The target is the photosystem II reaction center Psb28 protein from Cyanobacteriota.

Target sequence: MTARIQLAIGIDEEASDVKITRSKDGDTSVAVFFFESPNCMTGPNAATNEILGMYMIDEEGEIITRNVNAKFINGKSAGIEAIHKINGQYEWERFLRFMNRYAEANGMSLNKA

Starting nanobody, numbered sequentially along the chain: DVQLVESGGGVVQPGGSLRLSCVASGYTSSFYGLGWYRQAPGKEREKVAHIPNEDFVFYADSAKGRFTISRDESKNTVYLQMNSLRPEDTAAYYCRARRGYDADAYWGQGTLVTVSS

Modelled complex:
């Protein structure tokens, strides 16, 4: 199964930016995804698509955040921001497995710096 | 006001190396969305490398194992070390950064890399 991200059910998205912030002790992390021109907000069905959250989907199942917000830059609609909090090592390792699979599905590789 | 200036491009033979630099001015806080992109003639601009935080980097599959992105915060500079260059790496290389999520992404003007046999 190919790893994918959806904001509206059934509509695949490609994140424009991802920022990951970890606490010093590693107990918590926050991943912020930004979608500049989300597919779910374009095309003929944009008005009927309901954005319920961000779904990170792979062969292990789904990772879901409901913290999704419209973003504005200089008064213009600029896309969707999704914020995913990650608590503890188990959630962190699961998130990294997803991110590796997602990167591969999009022709990218995630490496330790 | 943020300005990004790339340098280090040039003409090299296949197998050669180049180190690109991107110096940022006008904004001294942490950058978001830091990375390098490239655009070959007649192609869409593509991601080459992206730094989501200090512990991890993303590389395009075409760059993995050959290119290394790094950052020197004391100099507000992002680097791309390119080794084992191939003719298909010929492109204009662009630096990209964001100041925050409520601001536009900033792009440099580009630096040209030509790999010729």
């Amino acid at each position: 199964m190919t790893a994918r991200i959806q904001l509206a059910i059934g509509i695949d998205e490609e994140a424009s930016d991802v920022k990951i912030t970890r606490s010093k002790d590693g107990d918590t992390s926050v991943a912020v995804f930004f979608f500049e021109s989300p597919n779910c907000m374009t095309g003929p069905n944009a008005a009927t698509n309901e954005i319920l959250g961000m779904y990170m989907i792979d062969e292990e199942g789904e990772i879901i955040t409901r913290n999704v917000n419209a973003k504005f830059i200089n008064g213009k609609s600029a896309g969707i921001e999704a914020i995913h909090k990650i608590n503890g090592q188990y959630e962190w390792e699961r998130f990294l497995r997803f991110m590796n699979r997602y990167a591969e599905a999009n022709g990218m590789s995630l490496n330790k710096a | 006001d943020v300005q990004l200036v790339e340098s280090g491009g040039g003409v090299v033979q296949p197998g050669g190396s180049l180190r690109l630099s991107c110096v940022a001015s006008g904004y001294t806080s942490s950058f978001y969305g830091l990375g390098w992109y490239r655009q070959a003639p007649g192609k869409e601009r593509e991601k080459v490398a992206h730094i989501p935080n200090e512990d991890f980097v993303f590389y395009a599959d075409s760059a993995k194992g050959r290119f290394t992105i790094s950052r020197d915060e004391s100099k507000n500079t992002v680097y791309l070390q390119m080794n084992s260059l191939r003719p298909e790496d010929t492109a204009a290389y662009y630096c990209r950064a964001r100041r925050g999520y409520d601001a536009d992404a900033y792009w440099g003007q580009g630096t040209l890399v030509t790999v010729s046999s």

All structures and substitution effects described here come from computational predictions, not from measurements.

The first candidate carries Val57Ile in the binder's CDR2 loop, and predicted affinity decreases. Val57 rests against the target's Asn111, and their backbones share a hydrogen bond. Isoleucine is only a methylene larger, so space here may be limited, but the model cannot place this variant reliably enough to show a cause. The starting design remains the parent sequence.

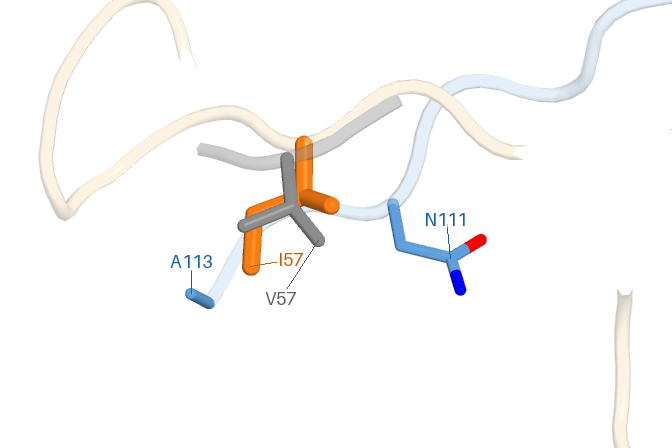
Val57Ile beside the target's Asn111 and Ala113, with the old side chain in gray, the new one in orange and target residues in blue. Throughout, dashed lines are the polar contacts of just the one model drawn; the discussion ignores those that don't recur across predictions.

With Pro52Glu, also in CDR2, predicted affinity is far lower. Pro52 lies against the target's Ile20 and pairs with it backbone to backbone. The variant has no dependable bound structure, but a plausible explanation is the cost of pushing a charged carboxylate against a hydrophobic side chain. Proline stays.

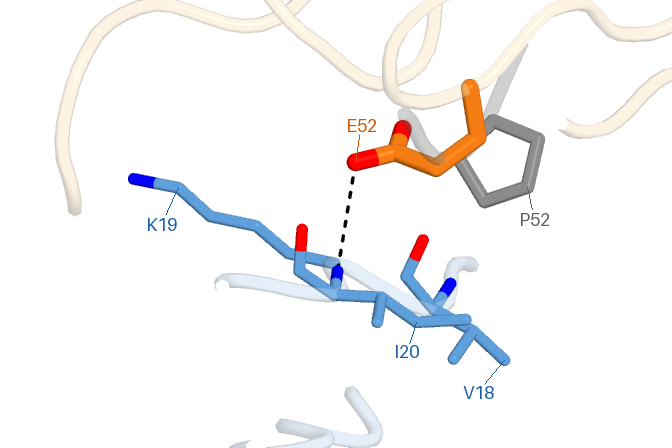
Pro52Glu, shown with Val18, Lys19 and Ile20 of the target.

In CDR3, Tyr101Gly is computed to be favorable. The tyrosine leans on the target's Phe34 and Lys71, whereas glycine makes no lasting contact. Elsewhere, the binder's Tyr32 now meets target Asp17, its Lys47 hydrogen-bonds to the backbone of target Ala15, and its Ala103 reaches target Ile73, although its His50 loses a hydrogen bond to the backbone of target Val18. Removing the bulky ring may let the nanobody settle differently. This candidate becomes the parent sequence.

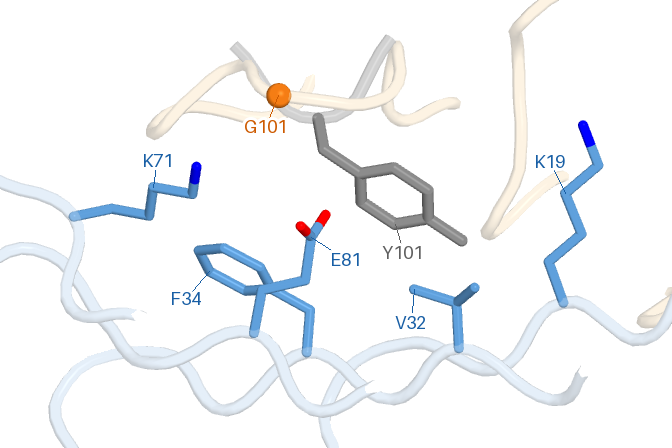
Tyr101Gly and the target surface around Phe34 and Lys71.

Tyr32Ile, in CDR1, leaves predicted affinity about the same. Tyrosine touches the target's Asp17 and Lys19, and isoleucine keeps only the lysine. Packing also lapses between binder Pro52 and target Ile20, and between binder Phe56 and target Lys112. The aromatic ring seems dispensable, but the substitution is not adopted.

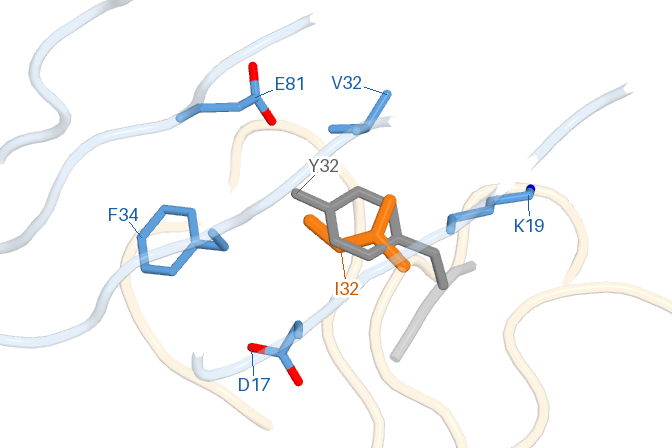
Tyr32Ile near target residues including Asp17, Lys19 and Phe34.

The CDR3 substitution Asp104Asn is computed to be neutral. Both side chains only graze the target's Ile73, so removing the negative charge has little at the interface to act on. The parent sequence keeps its aspartate.

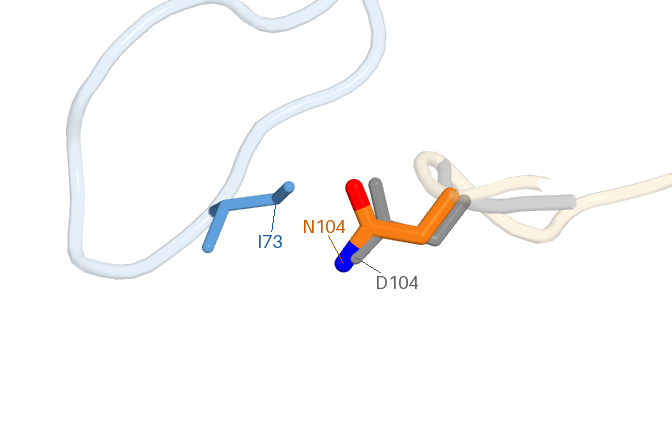
Asp104Asn next to the target's Ile73.

A candidate combining Phe56Leu and Phe58Leu in CDR2 is expected to be a much stronger binder. Phe56 sits against the target's Trp92, Leu96, Leu110 and Lys112, of which Leu56 retains just Trp92. Phe58 contacts the target's Met99, Ala103 and Leu110, while Leu58 lies against Met108 and Leu110 on the target strand that CDR2 pairs with.

Leucine preserves the hydrophobic character that suits this patch, and its smaller size may let the paired backbones fit together more comfortably. A side chain evidently need not touch more residues to be preferred. Neither substitution can be credited alone, and both enter the parent sequence.

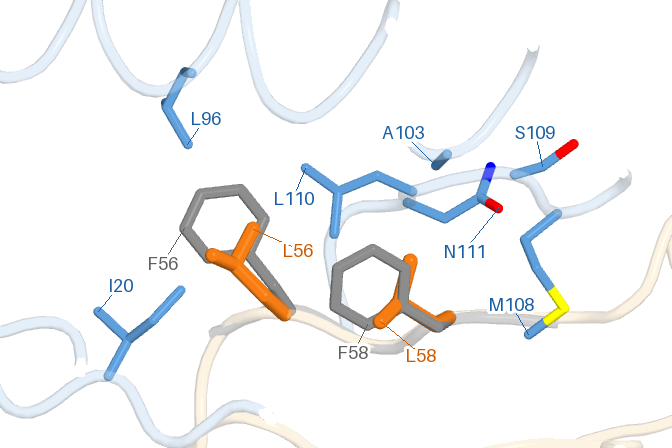
Phe56Leu and Phe58Leu among target residues including Leu96, Ala103, Met108 and Leu110.

Gly100Asp in CDR3 produces no appreciable change in predicted affinity. Where glycine has no consistent partner, aspartate forms a salt bridge with the target's Lys19. Meanwhile, the binder's Tyr32 loses its contact with target Val32 and its hydrogen bond to target Glu81. The gain and the losses may cancel, and the parent sequence is unchanged.

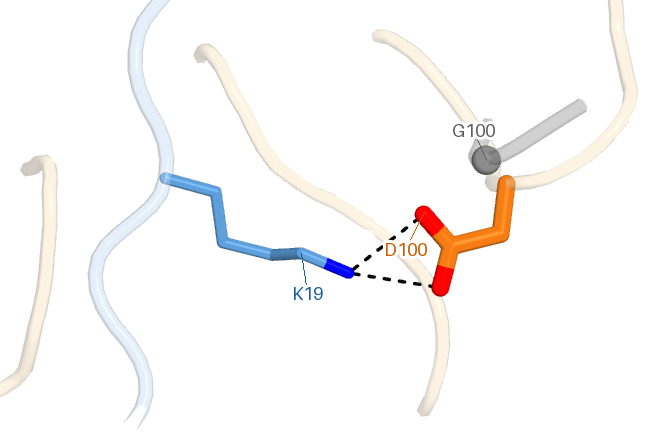
Gly100Asp with Lys19 of the target.

Pairing Asn53Asp with Val57Thr makes the nanobody less likely to bind, by the model. Asn53 hydrogen-bonds to the backbone of the target's Ile20, whereas Asp53 touches that residue without the bond. Thr57 preserves the backbone pairing with target Asn111 but gives up valine's packing against Asn111 and Ala113. The binder's Leu56 gains contacts with target Leu96 and Lys112, apparently too little to compensate.

Aspartate lacks the hydrogen bond donor of asparagine's amide, which could explain the missing bond, though either substitution might cause the decline. The pair is set aside.

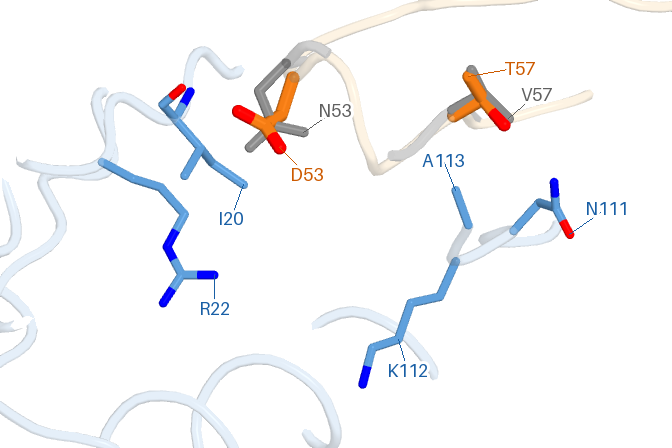
Asn53Asp and Val57Thr, with target residues including Ile20, Arg22, Asn111 and Ala113.

Predicted affinity increases with Pro52Leu. Like proline in the parent sequence, leucine nestles against the target's Val18 and Ile20 and makes the backbone hydrogen bond to Ile20. The binder's Leu56 picks up target Leu110, while its Tyr32 loses the hydrogen bond to target Glu81. Since position 52 keeps the same partners, the benefit may come from filling this greasy site more fully, a reading that also fits the poor result with glutamate. Leu52 is carried forward.

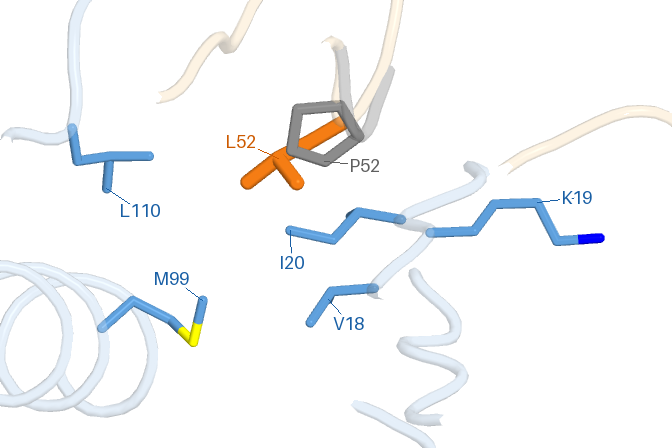
Pro52Leu amid the target's Val18, Lys19, Ile20, Met99 and Leu110.

The next candidate brings together Tyr32Ser, Val57Thr, Gly100Asp and Asp104Pro, and its predicted affinity is higher. Ser32 stays against the target's Lys19 but no longer reaches Asp17. Thr57 again keeps the backbone bond to target Asn111 while shedding valine's packing. Asp100 lies along target Lys19 and forms a salt bridge that glycine could not, and Pro104 turns a glancing contact with target Ile73 into a fuller one.

Other positions respond too. The backbones of the binder's Phe31 and Gly101 gain hydrogen bonds to target Lys19 and Lys71, respectively, and its Leu56 reaches target Lys112. The binder's Arg98 loses its packing against target Asp17 and Glu36, along with its salt bridge to Glu36.

Gly100Asp was neutral alone in an earlier parent, so the gain may depend on the other substitutions or on the combination. Perhaps the small serine opens room around the target's Lys19. All four join the parent sequence.

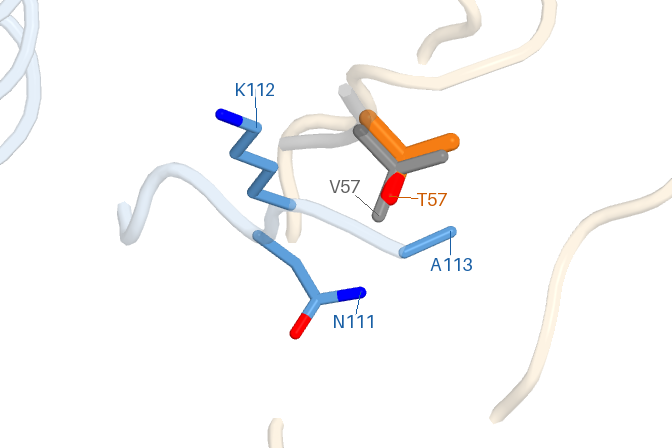
Val57Thr, one of this candidate's substitutions, beside the target's Asn111, Lys112 and Ala113.

Arg98Trp in CDR3 is computed to be unfavorable. Arginine forms a salt bridge with the target's Asp17 and rests on its Phe34. Tryptophan covers target Asp17, Val32 and Phe34 but offers the aspartate no countercharge. The binder's Asn53 gains packing against target Ile20, yet the backbone hydrogen bonds to target Lys19 and Lys71 disappear, as does the contact between binder Ala103 and target Ile73. Lost charge pairing and added bulk probably both contribute, and Arg98 stays.

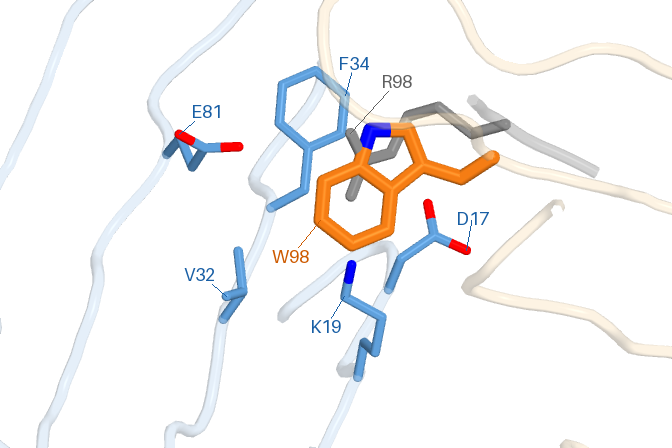
Arg98Trp facing target residues including Asp17, Val32 and Phe34.

With Asp100Thr and Ala103Pro together, predicted affinity holds roughly steady. Threonine replaces the salt bridge to target Lys19 with a hydrogen bond. Proline extends alanine's contact with target Ile73 to include Phe34, Lys71 and Ala78. Broader packing might offset the lost charge pair, or both changes might matter little. Neither is kept.

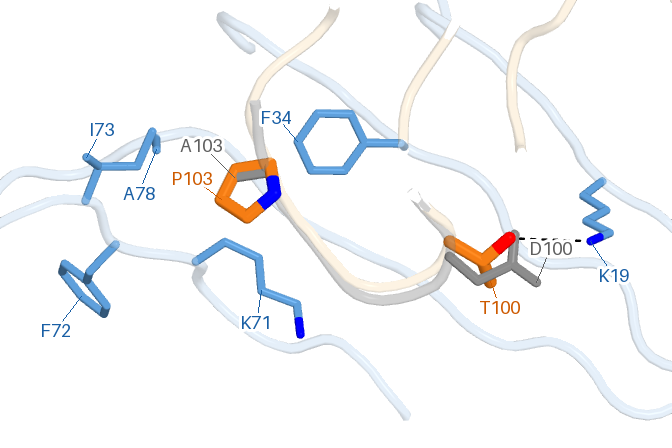
Asp100Thr and Ala103Pro, with target residues including Lys19, Phe34, Lys71 and Ile73.

Ser30Asp in CDR1 is expected to bind about as well as the parent sequence. Serine only brushes the target's Lys19, and aspartate does the same without forming a salt bridge. An opposite charge in the neighborhood is apparently not enough, and serine remains.

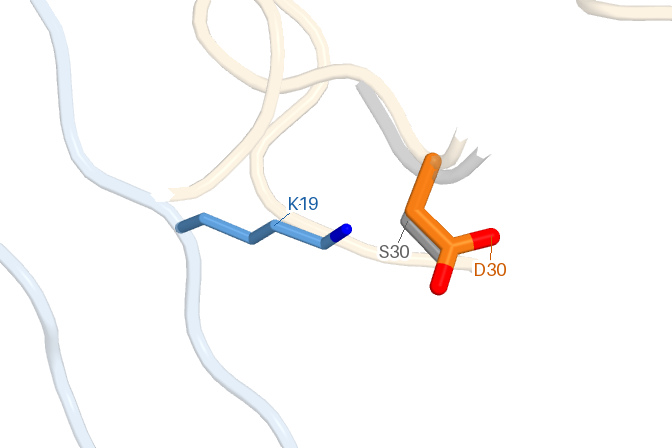
Ser30Asp and the target's Lys19.

One position along, Phe31Arg makes essentially no difference to predicted affinity. This residue hydrogen-bonds to target Lys19 through its backbone, which arginine can do as readily as phenylalanine. That probably explains why such different side chains are interchangeable. The parent sequence retains Phe31.

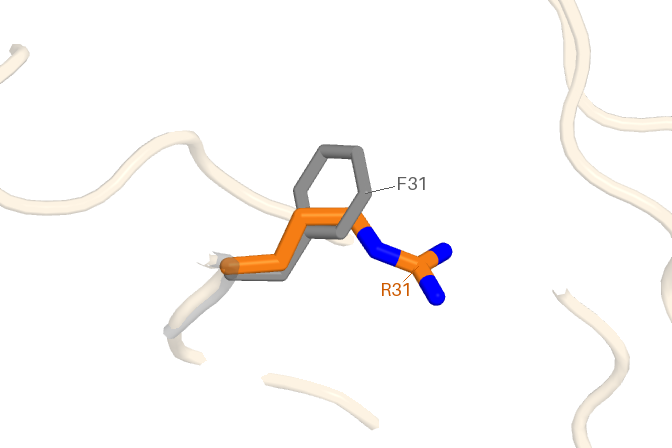
Phe31Arg, with no target residue near enough to be drawn.

Pro104Asp restores the starting residue at that position, and predicted affinity is about unchanged. Aspartate now sits against the target's Ile73 as proline does, while binder Asn53 gains packing with target Ile20 and binder Ala103 with target Lys71. Proline therefore seems unnecessary for maintaining the gain of the candidate that introduced it. With no advantage to reverting, Pro104 stays.

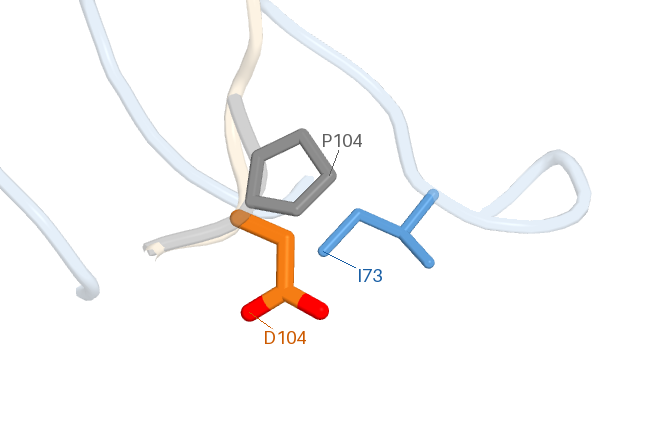
Pro104Asp alongside Ile73 of the target.

The model treats Thr28Leu in CDR1 as neutral. Neither residue holds a stable contact with the target, so the extra hydrophobic surface presumably goes unused. A new hydrogen bond from the backbone of binder Ser29 to target Lys19 brings no evident benefit, and the substitution is dropped.

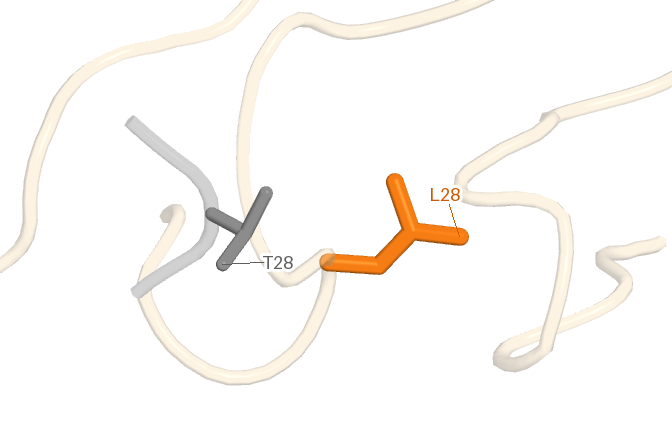
Thr28Leu, with the old binder overlaid on the new pose and no target residue close enough to show.

Combining Leu52Tyr with Leu56Ile in CDR2 gives a predicted affinity similar to that of the parent sequence. Tyr52 keeps leucine's interactions with the target's Val18 and Ile20 and extends to Met99 and Leu110. Ile56 holds on to target Trp92 and Leu110 but lets go of Leu96 and Lys112. The binder's Lys47 trades a salt bridge with target Glu14 for a hydrogen bond to the backbone of target Ser16, and its Ala60 meets target Met108. These shifts may balance out, and both leucines are retained.

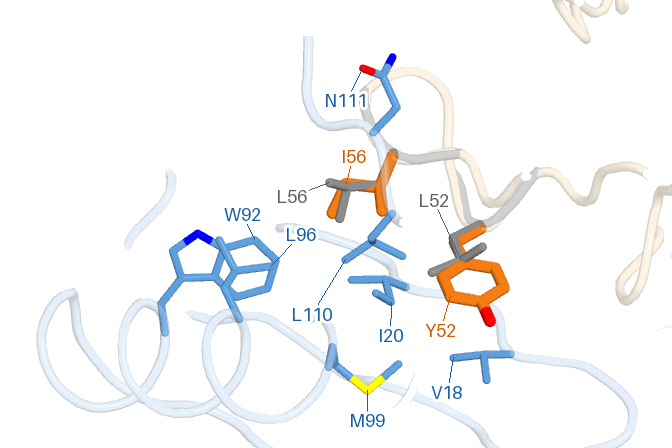
Leu52Tyr and Leu56Ile among target residues including Val18, Ile20, Trp92, Met99 and Leu110.

The best design overall carries Tyr32Ser, Pro52Leu, Phe56Leu, Val57Thr, Phe58Leu, Gly100Asp, Tyr101Gly and Asp104Pro. Its interface is modelled with confidence, and its predicted affinity is far higher than that of the starting nanobody.

Final sequence: DVQLVESGGGVVQPGGSLRLSCVASGYTSSFSGLGWYRQAPGKEREKVAHILNEDLTLYADSAKGRFTISRDESKNTVYLQMNSLRPEDTAAYYCRARRDGDAPAYWGQGTLVTVSS

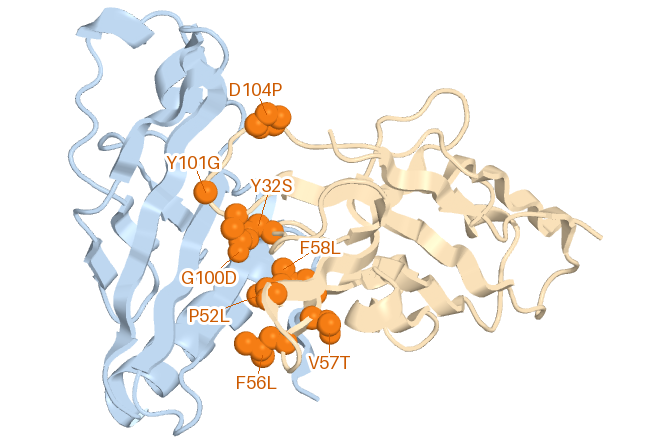
The final complex, with the target in pale blue, the binder in pale orange and side chains that differ from the start as orange spheres.

Against Psb28, the predictions favor an interface built around CDR2. Binder positions 52, 55, 57, 59 and 61 make backbone hydrogen bonds with the target's Ile20, Ala113, Asn111, Ser109 and Gly107, respectively. Alongside that pairing, medium-sized hydrophobic side chains fare well: leucine at 52 against target Val18 and Ile20, and leucines in place of the phenylalanine pair at 56 and 58, against the target patch of Trp92, Leu96, Met108 and Leu110.

Around this core, the favored design matches the target's charges. The binder's Lys47 pairs with target Glu14, its Arg96 with target Asp17 and Glu36, and its Arg98 with target Asp17, though only Arg98 was probed by substitution. Glycine is preferred to tyrosine at binder position 101, while positions 28, 30, 31, 32, 100 and 104 are tolerant of the single changes tried.

The predictions argue most strongly against glutamate at binder position 52, and also against tryptophan at 98, isoleucine at 57, and aspartate at 53 combined with threonine at 57. They favor side chains that fit the hydrophobic patch and preserve the backbone pairing, and do not reliably reward an added contact or charge at the edge of the site.